The target is WDR19 from Protostomia, a protein of intraflagellar transport, and the sequence used may be just one domain of it. The site is a mostly helical surface where aromatic and aliphatic side chains lie among basic ones.

Target sequence: MGETDGMPKDAKYLFRLYMALKQYPEAARTAIIIAREEQNAGQYRNAHDVLFNMYEELRKEGIKVPVDMQNNLMILHSYMLVKQHARKGQHLIAARLLIRVANNISKFPSRKFLSLIAAFISICSP

Starting 65-residue minibinder: SIEGLSNDELIERMAETSIEAKNTSSPDERRALIAEAERLLRQYEKNGGDLEPQFLMRIIINPLR

Predicted complex (target, then binder):
């Protein structure tokens, strides 16, 4: 019981195993899965650190970094900057970063997403 | 019911609920609106909604508390 189900919930264990075995393509795929789950749980720093660690290992070994990993790192890094600006009360700067992220992902961000950005500015303004 | 809303409707309700929570003077009503906002986020996550709105919903809820 749990053997087949244990492998998916043990992604962090599998990631460390692939890293120890220097199987970097497999480690990178596992790191993307872990980062997605951390992001789904709202742990954006953790998601960033997992991907950034893998990015640095791939660069050190001269292995091409997957495009999806680079895109996720850019997005996660932008989110951390948004959090920092929001914490400092610089909410318009944070909103501009969110708009730039949305535009880089899609040329036509949904009106509903833009309304969320407007709500964020309204809620955070005095 | 929240479970019947599309992802676009969840985003709209999040914006409306959050603004209402900011504008209410009743502590009990604010707590109820914050709880509703949290349920909207959980449903959006369950539906597999995009990660960008998920991030925004989380940072909107924090200053309401």
């Amino acid at each position: 019981m749990g053997e087949t189900d244990g492998m998916p919930k043990d992604a962090k264990y599998l990631f460390r195993l692939y890293m120890a075995l220097k199987q970097y393509p497999e480690a990178a795929r596992t790191a993307i899965i872990i980062a997605r789950e951390e992001q789904n749980a709202g742990q954006y720093r953790n998601a960033h650190d997992v991907l950034f660690n893998m990015y640095e290992e791939l660069r050190k070994e001269g292995i091409k970094v997957p495009v999806d990993m680079q895109n996720n790192l850019m997005i996660l890094h932008s989110y951390m900057l948004v959090k920092q600006h929001a914490r400092k009360g610089q909410h318009l700067i944070a909103a501009r970063l969110l708009i730039r992220v949305a535009n880089n992902i899609s040329k036509f961000p949904s009106r509903k997403f833009l309304s969320l950005i407007a709500a964020f500015i309204s809620i955070c303004s005095p | 019911s929240i479970e019947g809303l599309s992802n676009d409707e969840l985003i709209e309700r999040m914006a409306e609920t959050s603004i209402e929570a900011k504008n209410t003077s009743s502590p009990d009503e604010r707590r109820a609106l914050i709880a509703e906002a949290e349920r909207l986020l959980r449903q959006y996550e369950k539906n597999g909604g995009d990660l960008e709105p998920q991030f925004l919903m989380r940072i909107i809820i924090n200053p309401l508390r």

All structures and outcomes here came from a prediction model, and real binding may differ.

At the start, binder helix 3 laid F55, L56, I59 and I60 over a hydrophobic stretch including target Y79, L98, F113, L116 and F120. Binder helix 1 ran alongside, from target K112 to I123.

## Mutant 1: position 22

K22->A gave a far poorer predicted binder. The lysine had rested against target I123 and hydrogen-bonded to the backbone of S122, I123 and S125, probably capping the end of that helix. Alanine cannot do this, and the mutant could not be placed reliably.

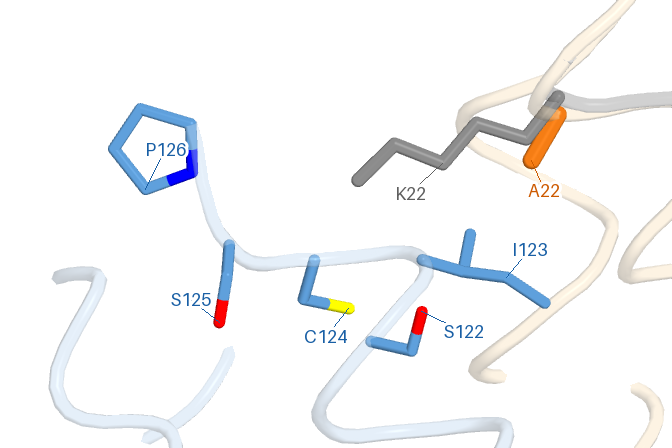
K22->A near target S122, I123 and S125, with the old side chain gray, the new one orange and the target blue. These views use one predicted model apiece and draw its polar contacts as dashes; the description keeps to bonds found in a majority of the models.

## Mutant 2: position 15

With A15->R, predicted affinity increased. Alanine had only grazed target S115, L116 and A119, whereas arginine settled against S115. Its reach may have outweighed the loss of packing between binder E12 and target K112. R15 entered the working design.

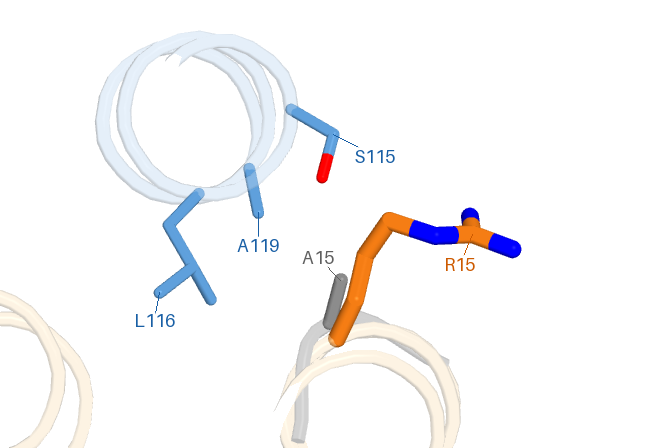
A15->R beside target S115, L116 and A119.

## Mutant 3: position 52

E52->P was predicted to be severely damaging. The glutamate had lain against target I105 and F113, and no dependable pose remained. A proline directly before binder P53 may have over-constrained the start of helix 3.

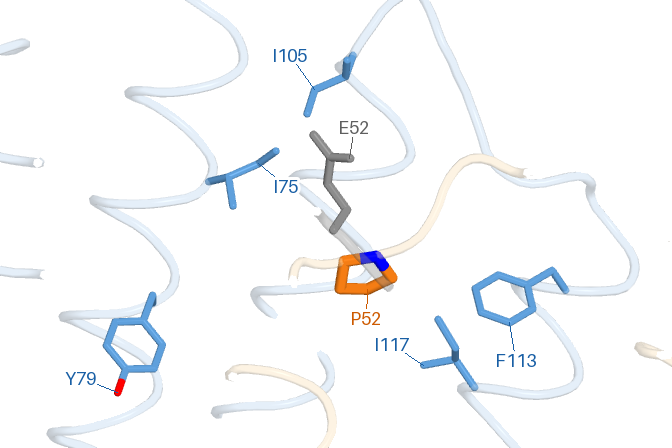
E52->P with target Y79, I105 and F113.

## Mutant 4: positions 19 and 22

Predicted affinity decreased sharply with I19->L + K22->E. The binder's position became uncertain. I19 had only brushed target A119 and I123, so I suspect the loss of K22, as in mutant 1: glutamate cannot donate hydrogen bonds to backbone carbonyls.

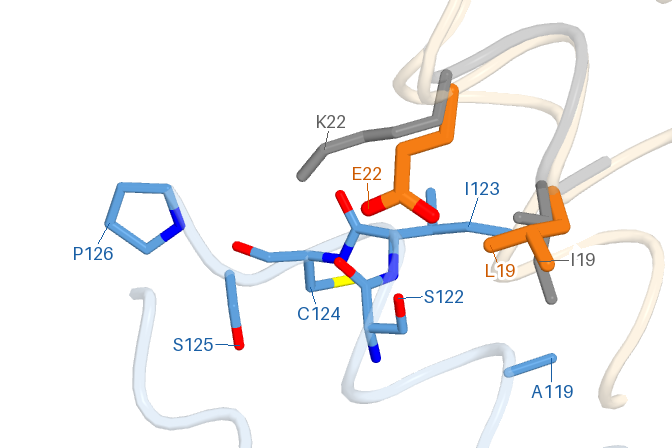
I19->L + K22->E near target A119, S122, I123 and S125.

## Mutant 5: positions 58 and 63

R58->F + P63->Y made a better predicted binder. Arginine had hydrogen-bonded to target N40 and Y44; phenylalanine instead lay across K83, A86 and R87, where a ring suits the aliphatic stems and avoids charge repulsion. Tyrosine kept proline's contacts with target I123 and C124 and added H91. Both edits were kept, though their contributions cannot be separated.

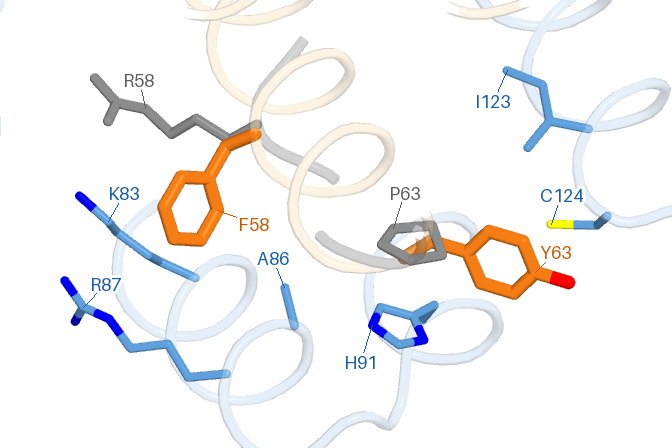
R58->F + P63->Y with target K83, A86, R87, H91, I123 and C124.

## Mutant 6: position 52

Tried on the updated working design, E52->P gave a much poorer predicted binder. E52 had by then been hydrogen-bonding to target Y79 and touching L98, A102 and F113. The proline, still next to binder P53, again left no trustworthy complex.

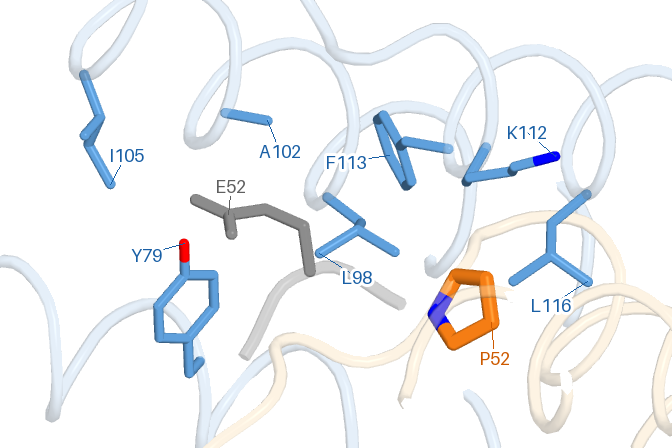
E52->P among target Y79, L98, A102 and F113.

## Mutant 7: positions 15 and 55

R15->H + F55->Y was predicted to be highly damaging. R15 had reached target S115 and A119, while F55 nestled among Y44, Y79, V82 and L98. No clear binding mode emerged. Histidine's shorter reach, a hydroxyl in that hydrophobic pocket, or both could be responsible.

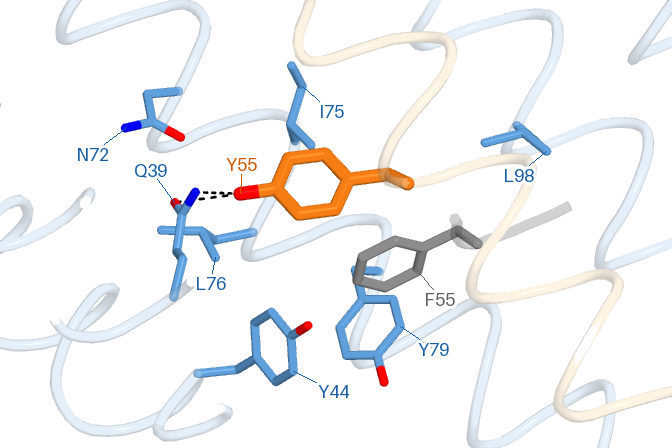
F55->Y with target Y44, Y79 and L98.

## Mutant 8: position 46

K46->H was predicted to be tolerated, with little change. This helix 2 lysine had only skimmed target N40, and histidine made no lasting contact, as fits a peripheral position. The working design kept K46.

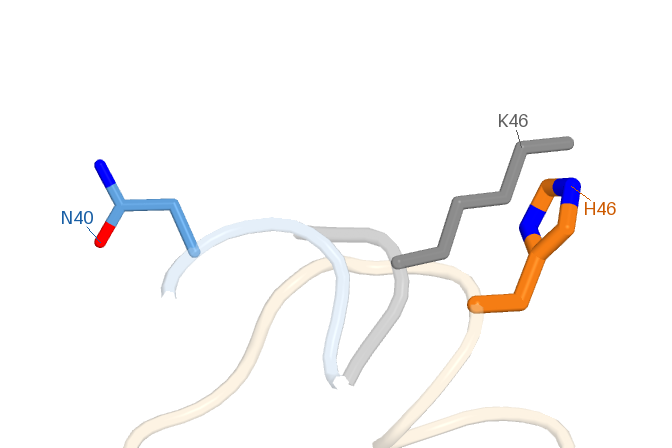
K46->H near target N40.

## Mutant 9: position 51

L51->P was predicted to be advantageous and was carried forward. Leucine had touched target Q39 and Y79; proline lay against Y44 and Y79. Proline pairs well with aromatic rings and may also have steadied the first turn of helix 3. Elsewhere, the backbone of binder N62 gained a hydrogen bond to target H91.

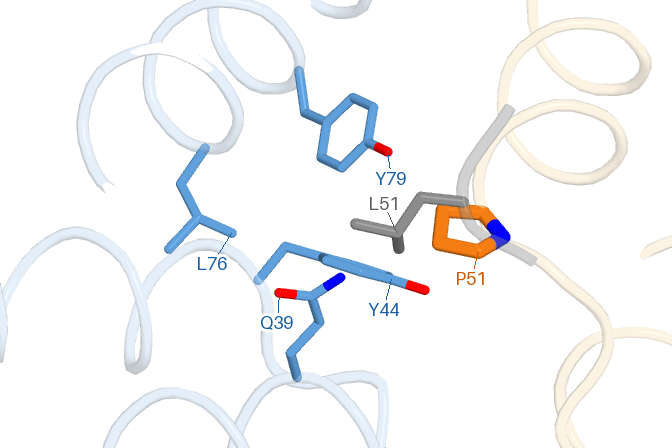
L51->P with target Q39, Y44 and Y79.

## Mutant 10: positions 45 and 53

E45->I + P53->V produced a far poorer predicted binder. Valine touched target F113 as proline had, and position 45 went from no stable contact to grazing N40. However, binder P51 lost target Y44 and Y79, suggesting that the start of helix 3 had shifted.

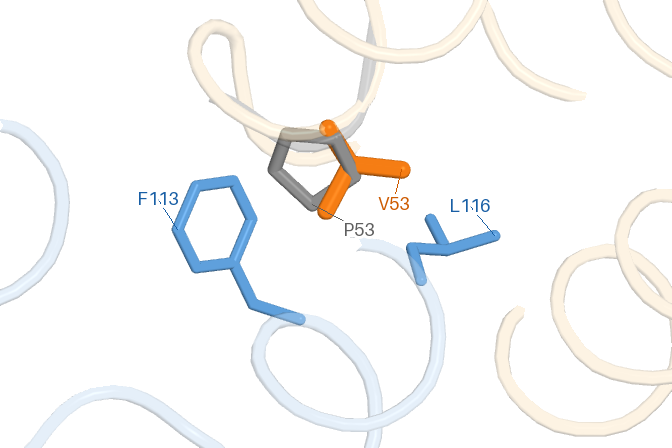
P53->V beside target F113 and L116.

## Mutant 11: positions 52, 53 and 59

Predicted affinity increased with E52->P + P53->I + I59->V. P52 gave up the hydrogen bond to target Y79 and sat against I105 and F113. I53 kept F113 and added K112, while the smaller V59 retained H91, A94 and F120 but released V82 and A95.

Unlike in mutants 3 and 6, P52 now followed a proline instead of preceding one, which may have suited the helix start. No edit was isolated, and all three joined the working design.

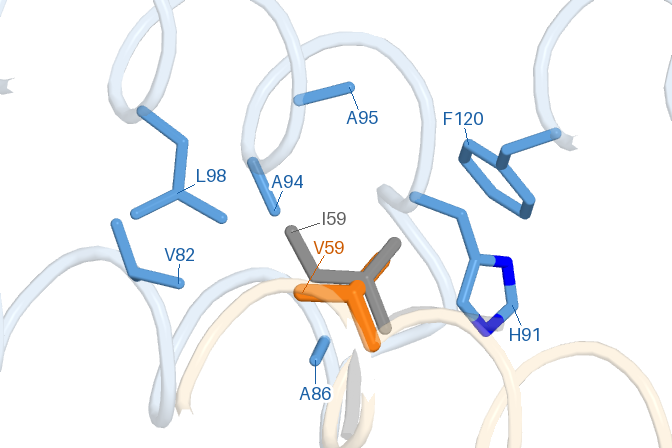
I59->V among target V82, H91, A94, A95 and F120.

## Mutant 12: positions 45 and 53

E45->I + I53->V sharply decreased predicted affinity. Valine kept target F113 and traded K112 for L116, while I45 merely brushed N40. Binder P51 lost target Y79, and binder F55 and F58 lost K83. As in mutant 10, either edit could have loosened that side of the interface.

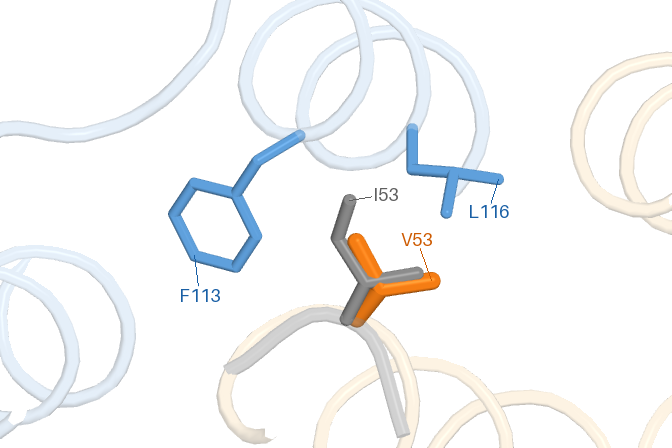
I53->V beside target F113 and L116.

## Mutant 13: positions 51 and 55

P51->R + F55->Y was a much poorer predicted binder. Position 51 moved from target Y79 to I105. Y55 left Y44, V82 and K83 and hydrogen-bonded to S78 and the Y79 backbone, while binder F58 lost K83, A86 and R87. Helix 3 had apparently slid, perhaps to satisfy the hydroxyl, though the arginine may share the blame.

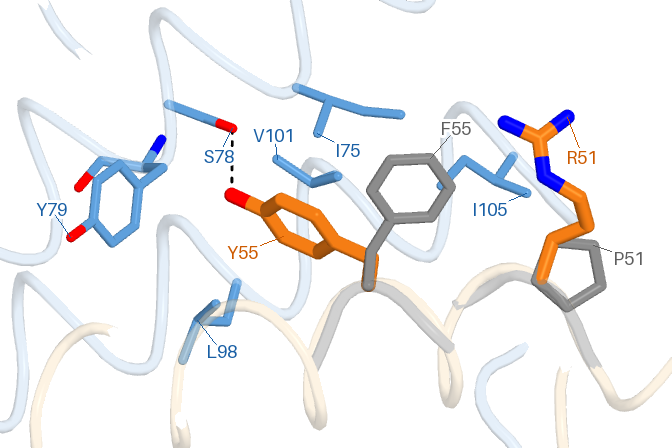
P51->R + F55->Y with target S78, Y79, L98 and I105.

## Mutant 14: positions 8 and 53

D8->Y + I53->E left predicted affinity about the same. Tyrosine had less contact with target K112 than aspartate did. E53 preserved the K112 and F113 contacts, reached L116 and hydrogen-bonded to S110, so this position seems to accept a polar tip. Neither edit was retained.

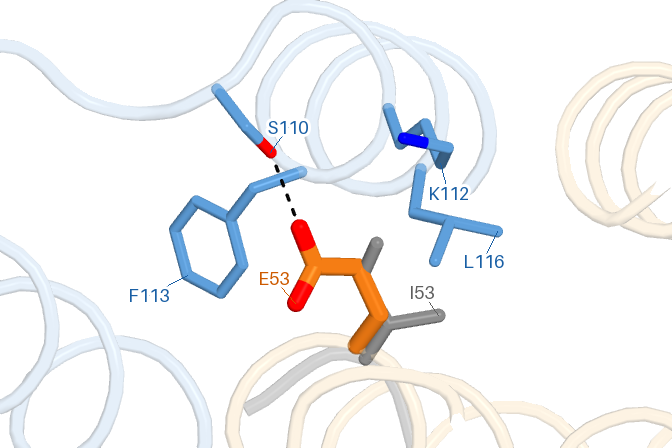
I53->E with target S110, K112, F113 and L116.

## Mutant 15: positions 8 and 58

D8->V + F58->Y was predicted to be neutral. Valine met target K112 as aspartate had. Y58 still covered K83 and A86 and now hydrogen-bonded to R87, so a hydroxyl appears acceptable at this polar rim. The working design stayed unchanged.

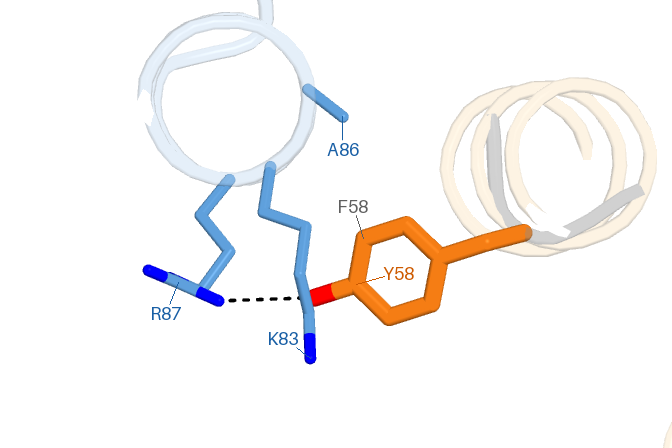
F58->Y with target K83, A86 and R87.

## Mutant 16: position 45

Alone, E45->I was predicted to be severely damaging. Neither side chain had a steady target contact, yet binder P51 again lost target Y79, and binder F55 and F58 lost K83. The effect was probably indirect, perhaps through the end of helix 2. This edit could account for mutants 10 and 12, leaving V53 unjudged.

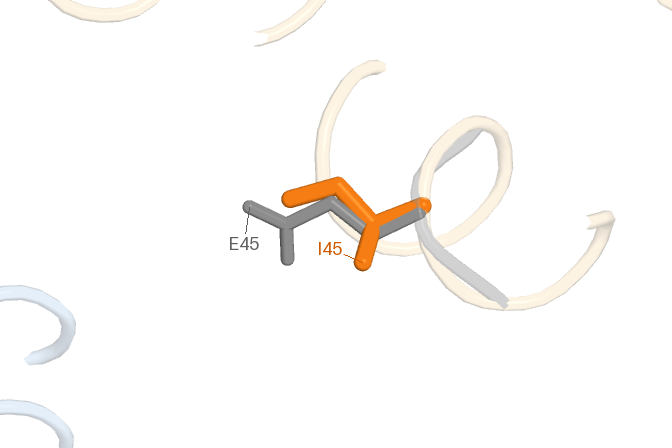
E45->I, with no target residue close enough to be drawn.

## Mutant 17: position 57

Predicted affinity decreased steeply with M57->N. Methionine had only skimmed target L116, so the contacts do not explain why the pose became unreliable. Asparagine is polar and a weak helix former, and may have unsettled helix 3.

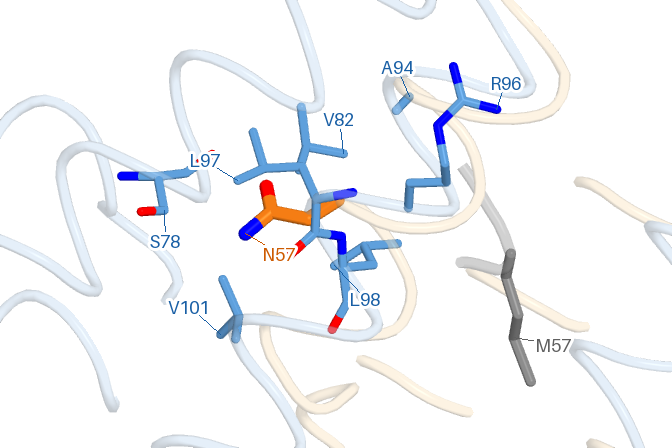
M57->N with target V82, A94 and L98.

## Mutant 18: positions 11 and 18

I11->V + S18->W gave a far poorer predicted binder. Valine kept target K112 and L116. Where serine had just reached I123, tryptophan spread over L116, A119 and I123, but binder R15 lost target A119 and binder V59 lost H91. The bulky ring may have displaced its neighbours, although the edits were not tested separately.

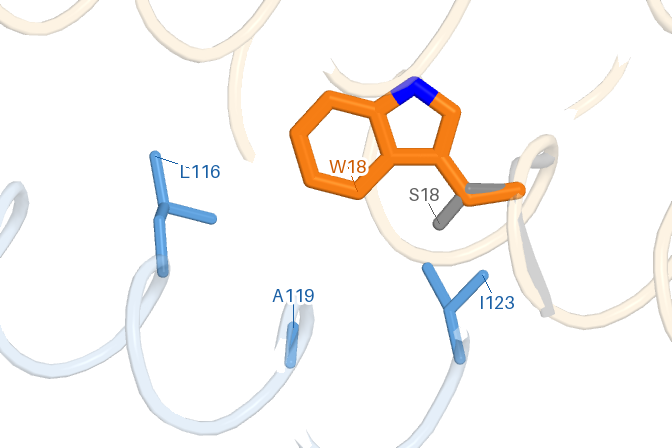
S18->W with target L116, A119 and I123.

## What the target wants

The best design was mutant 11, a far better predicted binder than the start, with a confidently modelled interface. It carried A15->R + L51->P + E52->P + P53->I + R58->F + I59->V + P63->Y.

Final sequence: SIEGLSNDELIERMRETSIEAKNTSSPDERRALIAEAERLLRQYEKNGGDPPIQFLMFVIINYLR

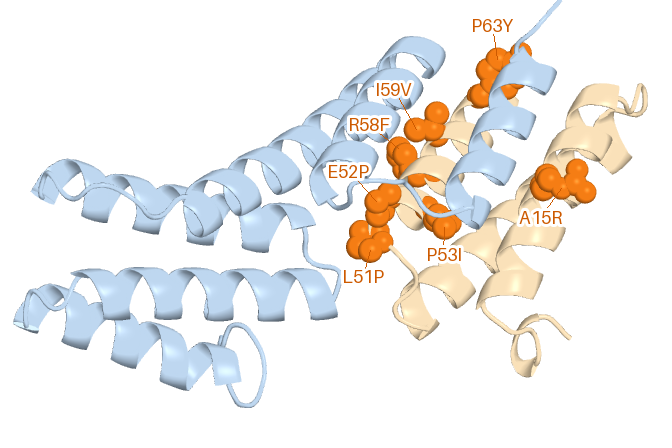
The final complex, with the target pale blue, the binder pale orange and side chains that differ from the start as orange spheres.

The predictions favored a hydrophobic face on binder helix 3, with F55 among target Y44, Y79, V82 and L98, and aliphatic L56, V59 and I60 covering the stretch from A94 to F120. Aromatic rings suited the rims, at binder position 58 over target K83 and R87 and at 63 between H91 and I123. Binder P51 fitted against target Y79, and P52 against I105 and F113 once position 53 was isoleucine or glutamate. On helix 1, they favored R15 reaching along the target helix and K22 hydrogen-bonding to its end, while position 8 appeared permissive.

They argued against losing binder K22, placing prolines at both 52 and 53, and introducing I45 or N57, although those last positions hardly met the target. Binder Y55 and W18 also look risky, but each was seen only alongside another edit.